Minibinder design against an Hsp20-family chaperone

A tryptophan on a strand of the target lay against two helices of the starting binder. The target was an ATP-independent chaperone of the alpha-crystallin/Hsp20 family from Candidatus Moduliflexota, and the binder had 85 residues in three helices. All structures and binding outcomes here were computed, and none was measured.

Target sequence: MPVIIKWNPTDDLFVLNETFSQMLDQVSNIFQQRKTPETSSAWAPIADMYETDNAFILHIELAGIDKETLEILFQEGALMIRGKRPFNAHMQSAKIHRIERMYGLFQRTFWIPAPVEAQTITASYDRGILNIYLPKLTHPDVEQVKIPITFK

Starting binder: MSARRRRILRKIRELLREVYREGKEIAKSNLDKDDKLIAVFFAFADLYYQAKDAIFMYPGDKEAEELFKEVVERFLEIVEEIKSQ

Co-folded model of the target and the binder:
């Protein structure tokens, strides 16, 4: 069976977390009623992270992004992704019935729980999922590394 | 290790200060209320996830819990400021 690291917050932290999550729903409703869903602030894609004996793995939901804008950087224990999901010209001239996906710039930072070998980090983008493999290390690399991406 | 933990928490706290300043600027801007709420939420979203990462990485750590609490409380402070306009 998989081991899930449980978040066991105090009552105050649980209430605060639920309040922020409810604001996501409210913001999504406001956002869906707008003429254009793009904003100057970057949205944060949802993701899974898990750990094996030898590595950390990320699966990040990024369907329909502009592959030429996708960047993955690793620095000082943090992995950052950024890029853009364009709101295409056909949608701009259409009558919109529903928009539930975020568009425009995206960015998210993941703190990796233990040191990794930055020079061996790999990434692949396959069927709308960005997959990142981060092999574990005993001597962390403090230099910034740009992560190559394989598109399938 | 406590040095790695302290470095990570310090970085997230530095980001909180920057994001809070940005959120206050958004609240004072010429945007309408709905646009302000959207911009503030997106400014805080990545920080919120980073603060949650710290809780998962360091279960029971009071500094990580306080940092998460501060992130959400600062966010809600700005939201209430916008809603009161």

Mutant 1. K11I, F41W, Q50R and D53K were applied to the starting design. The binder's K11, Q50 and D53 had met target W111, K11 had paired with target E76, and F41 had rested on target F20, M23, L24 and V27. The predicted hold on the target was far looser. No reliable pose emerged to single out a cause.

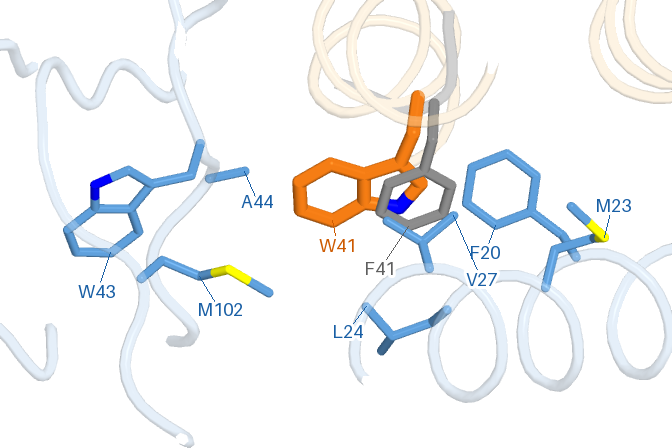
F41W overlaid on the earlier pose near target F20, M23, L24 and V27, with the old side chain gray, the new one orange and target residues blue. Dashes in these pictures mark polar contacts in a single prediction; some don't hold up in repeat predictions, and the text doesn't count them.

Mutant 2. F41V, A45Q, Y48H and I55V altered helix 2, where F41 covered the target's hydrophobic helix face, A45 grazed target F20 and A44, Y48 met target N17 and F20, and I55 touched target W7. They produced a predicted gain in binding, and this became the running best. V41 kept target L24 and V27, Q45 hydrogen-bonded to the target's A44 backbone, and H48 and V55 retained their partners. The added bond may have helped.

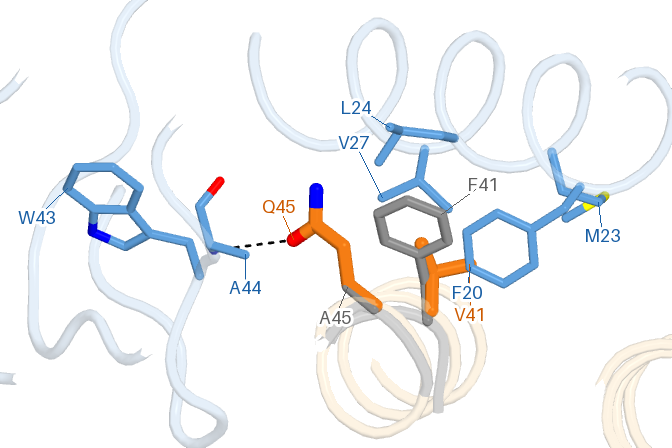
F41V and A45Q beside target F20, L24, V27 and A44.

Mutant 3. Q50Y replaced a helix 2 glutamine that lay against target T109 and W111 and hydrogen-bonded to the latter. The computed outcome was a large loss. Tyrosine touched both residues without that bond, while binder I8 and I12 lost target W111 and K11 lost its salt bridge. The bulky ring probably displaced helix 1.

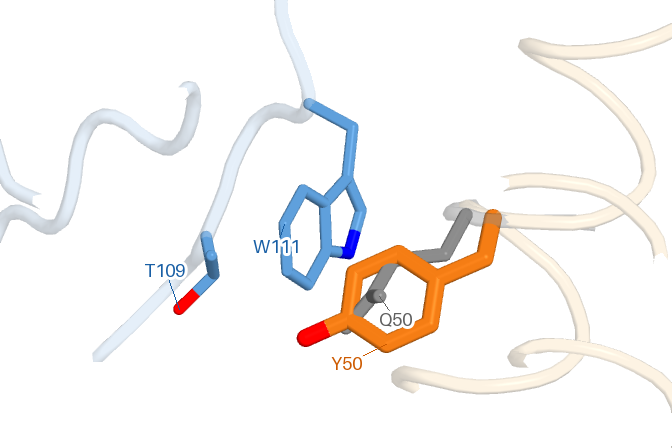
Q50Y beside target T109 and W111.

Mutant 4. R7K, D46S, E65A and L76V shortened side chains that had hydrogen-bonded to target E76 and T109 and touched target L13 and T19, respectively. With these, the target was expected to be held more weakly. Each replacement only grazed its partner, suggesting insufficient reach.

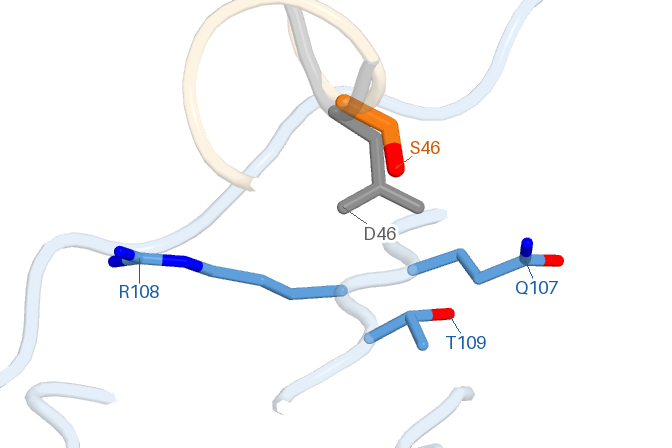
D46S beside target Q107, R108 and T109.

Mutant 5. F42L, Q50M, D53G and E65D were combined. F42 had contacted target T39, S41 and M102, Q50 and D53 had hydrogen-bonded to target W111, and E65 had touched target L13. The binder was predicted to bind far worse. Its placement was uncertain, though removing the polar groups facing target W111 was a plausible cause.

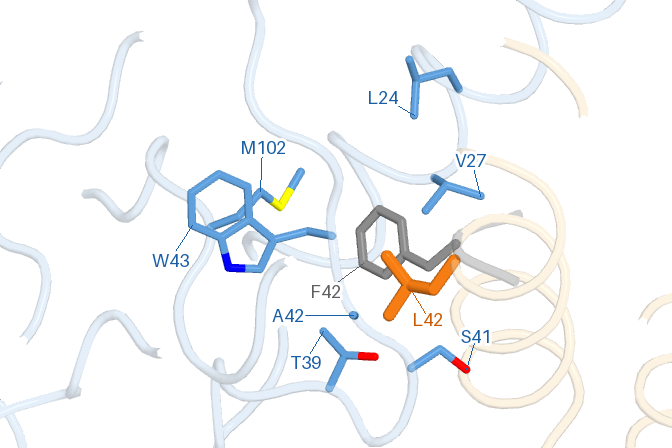
F42L overlaid on the earlier pose near target T39, S41 and M102.

Mutant 6. I8M, F44W, D46R and F75L changed residues touching target W111, F20, R108/T109 and F20/M23, respectively. The variant showed reduced binding in the model. M8 kept its partner, but W44 and L75 largely lost theirs, and R46 moved to target Q107, giving up the T109 hydrogen bonds. A positive charge probably suited the neighborhood of target R108 poorly.

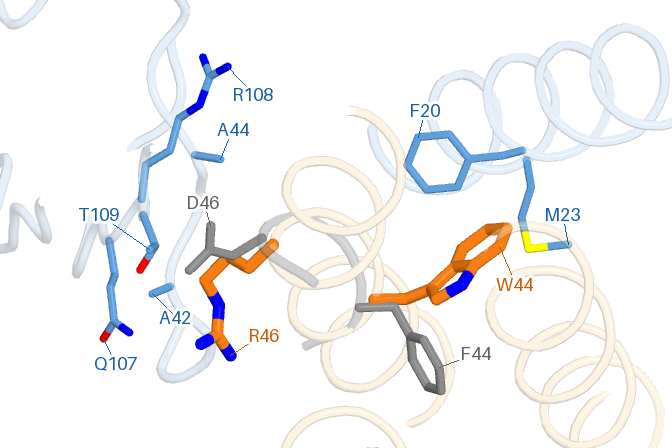
D46R and F44W near target F20, Q107, R108 and T109.

Mutant 7. R7K, K52Y, F56Y and M57D came next. R7 had bonded to the target's E76 backbone, K52 and F56 had flanked target W7, and M57 had lain on target W111 and P113. Against the running best, the modelled hold was much looser. No dependable pose resulted, but placing aspartate against those nonpolar rings may have been costly.

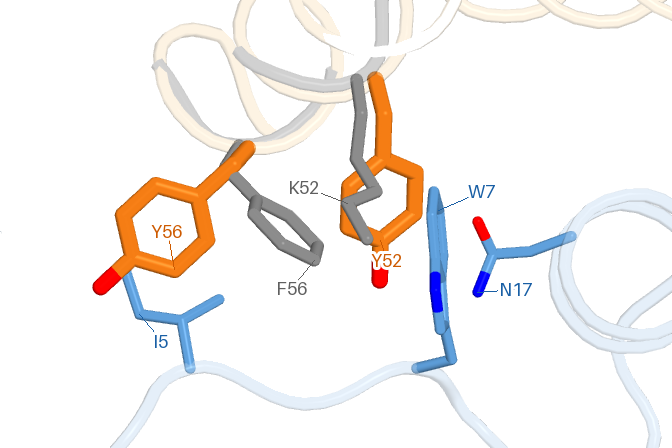
K52Y and F56Y overlaid on the earlier pose near target I5, W7 and N17.

Mutant 8. F75V removed a helix 3 ring that rested on target F20 and M23. It produced essentially no net change in predicted binding and was not kept. Valine reached both residues, while other contacts came and went. The ring was apparently dispensable.

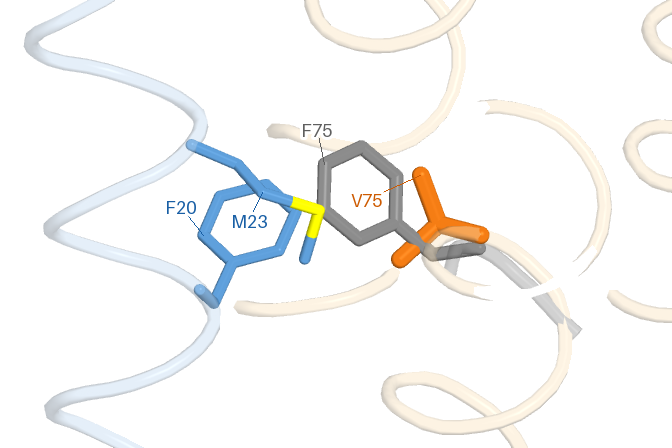
F75V beside target F20 and M23.

Mutant 9. F42L, E65R, F68Y and V72M were made together. F42 had faced target T39, S41 and M102, and the helix 3 residues had lined target W7, L13, L16 and N17. The computed outcome was an improvement, giving a new running best. L42 added target W43, R65 formed salt bridges with target D11 and D12, Y68 bonded to the target's N17 backbone, and M72 reached target F20. Matching the acidic patch probably contributed, and F42L alone seemed unlikely to explain mutant 5.

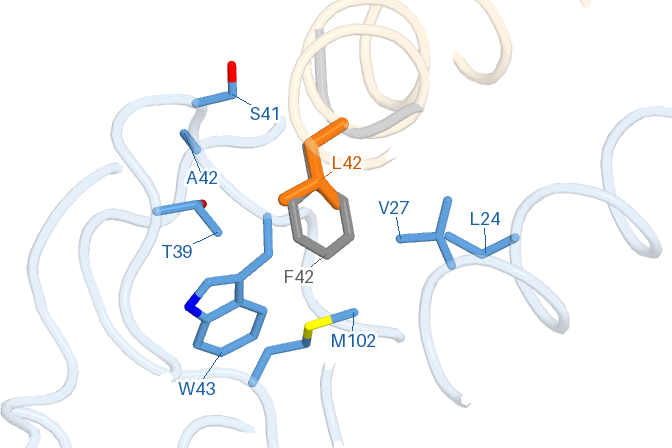
F42L beside target T39, S41, W43 and M102.

Mutant 10. E22M, D34N, D46Y and F75P replaced residues that grazed target S41, touched target I30, bonded to target T109 and covered target F20/M23, respectively. The target was expected to be held far more weakly. No trustworthy pose was found. Proline may have disrupted helix 3, and tyrosine lacked the carboxylate that had gripped target T109.

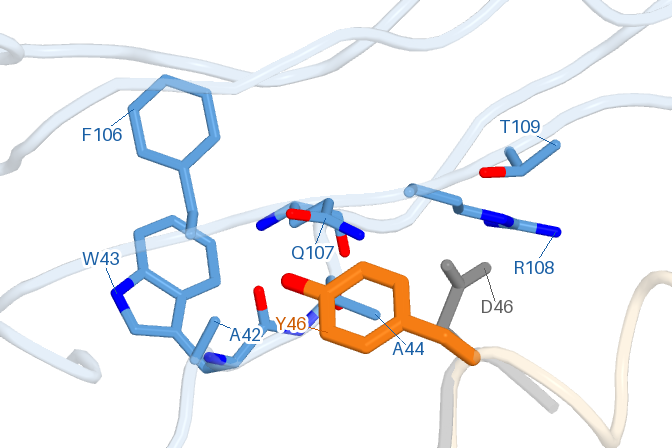
D46Y overlaid on the earlier pose near target Q107, R108 and T109.

Mutant 11. L42E, Y49D, R65F and M72N altered contacts with the target's T39–W43 loop, A44/R108, D11/D12 and L16/F20, respectively. The binder was predicted to bind much worse. E42 bonded to target T39 and D49 paired with target R108, but these positions lost target W43, M102 and A44. F65 lost the salt bridges, and N72 lost target F20. The new polar contacts apparently could not compensate.

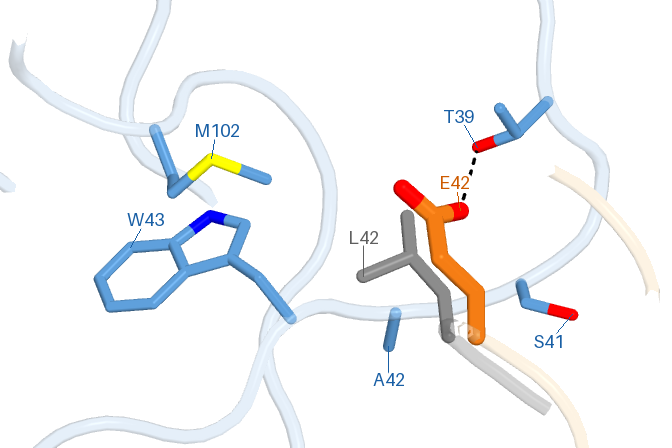
L42E beside target T39, S41, W43 and M102.

Mutant 12. I8Y, I38H, Y49Q and F56V changed residues on target W111, V27/I30/T39, A44/R108 and I5/K6/W7, respectively. The variant showed sharply reduced binding in the model. Y8 kept its partner, H38 traded target I30 for F31, Q49 lost target A44, and V56 scarcely reached target W7. Losing the rings at binder positions 49 and 56 may have mattered.

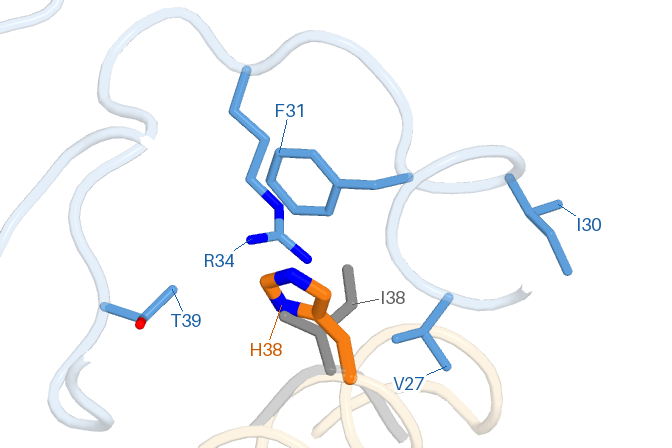
I38H beside target V27, I30, F31 and T39.

Mutant 13. R4H, I8V, E22T and K52E were combined. R4 had met target I112 and A114, I8 had touched target W111, E22 had grazed target S41, and K52 had contacted target W7 and N17. The predicted hold was neither clearly firmer nor looser, so the running best stood. H4 and T22 made little contact, V8 kept its partner, and E52 hydrogen-bonded to both target W7 and N17, perhaps offsetting the losses.

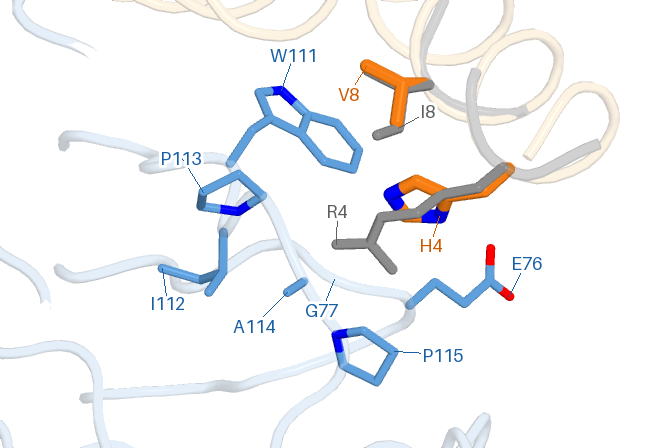
R4H and I8V near target W111, I112 and A114.

Mutant 14. I12M, D34F, D46Q and K52W replaced residues meeting target W111, I30, R108/T109 and W7/N17, respectively. They produced a loss in computed binding. M12 and F34 kept their partners, but Q46 bonded instead to the target's A42 and Q107 backbones, and W52 lost target W7 and the N17 hydrogen bond. Leaving target T109 was again a likely cost.

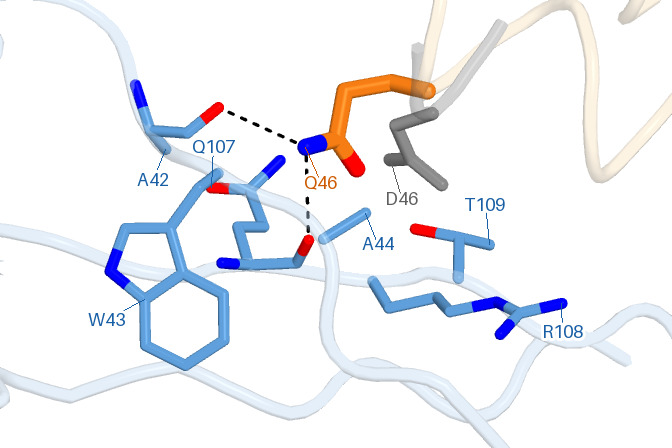
D46Q near target A42, Q107, R108 and T109.

Mutant 15. I38V trimmed a methyl group from a helix 2 residue touching target V27, I30 and T39. The predicted outcome was an improvement, and it became the running best. Valine exchanged target T39 for F31, perhaps fitting the hydrophobic helix face more snugly. Binder D53 lost its bond to target W111, however, and the contacts did not fully explain the gain.

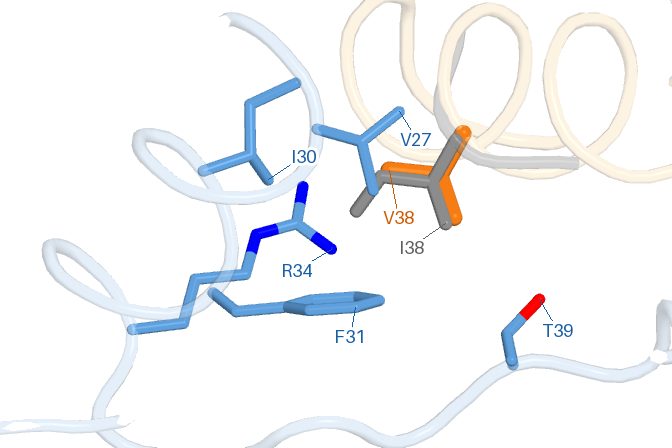
I38V beside target V27, I30, F31 and T39.

Mutant 16. R4L, L37A, L42I and Y49L changed residues engaging the target's I112–P115 loop, M23, T39/S41/W43/M102 and A44/R108, respectively. The target was expected to be held much more weakly. L4 made no backbone hydrogen bonds, A37 lost steady contact, I42 lost target T39 and W43, and L49 lost target A44. These losses probably added up.

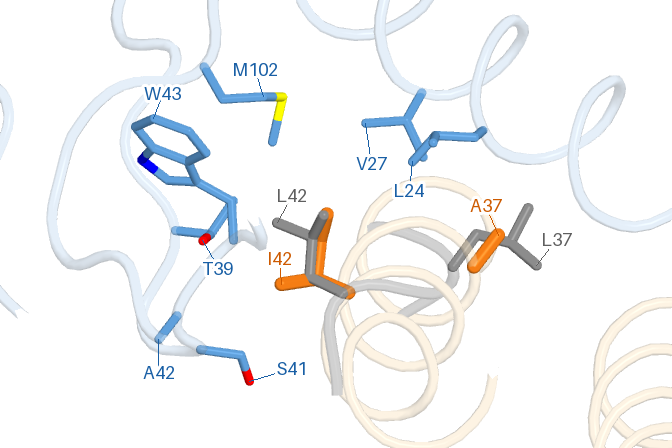
L42I and L37A near target V27, T39, S41, W43 and M102.

Mutant 15 was the best design overall, with a confidently modelled interface and far better predicted binding than the start. It carried I38V, F41V, F42L, A45Q, Y48H, I55V, E65R, F68Y and V72M.

Final binder: MSARRRRILRKIRELLREVYREGKEIAKSNLDKDDKLVAVVLAFQDLHYQAKDAVFMYPGDKEARELYKEVMERFLEIVEEIKSQ

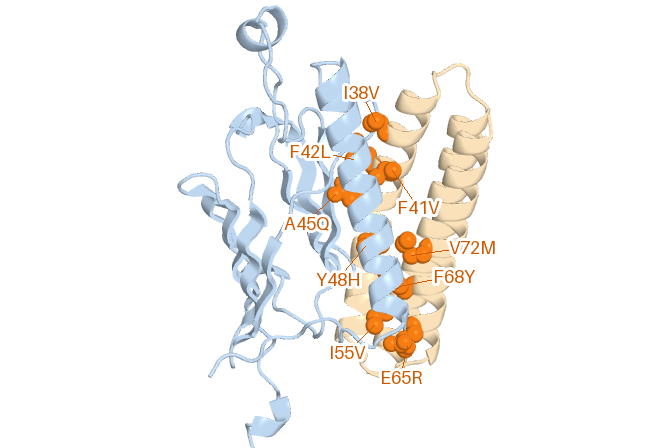
The final complex, with the target pale blue, the binder pale orange and side chains differing from the start as orange spheres.

Along the target's T109–W111 strand, the predictions favored the binder's polar Q50 and D46, with nonpolar I8, I12 and M57 around target W111. The target's F20–F31 helix face suited modest hydrophobic side chains such as binder V38 and V41, and position 75 tolerated valine. Binder L42 and Q45 fitted the target's T39–A44 loop, with rings at 49 and 56 covering target A44/R108 and W7. Helix 3 was best served by R65 opposite target D11 and D12, together with Y68 and M72 over target L16.

The predictions most clearly disfavored tyrosine at binder position 50. Every mutant that replaced D46 or Y49 also fared worse, as did those with acids at 42 or 57 or proline in helix 3, although none of these mutations was tested alone.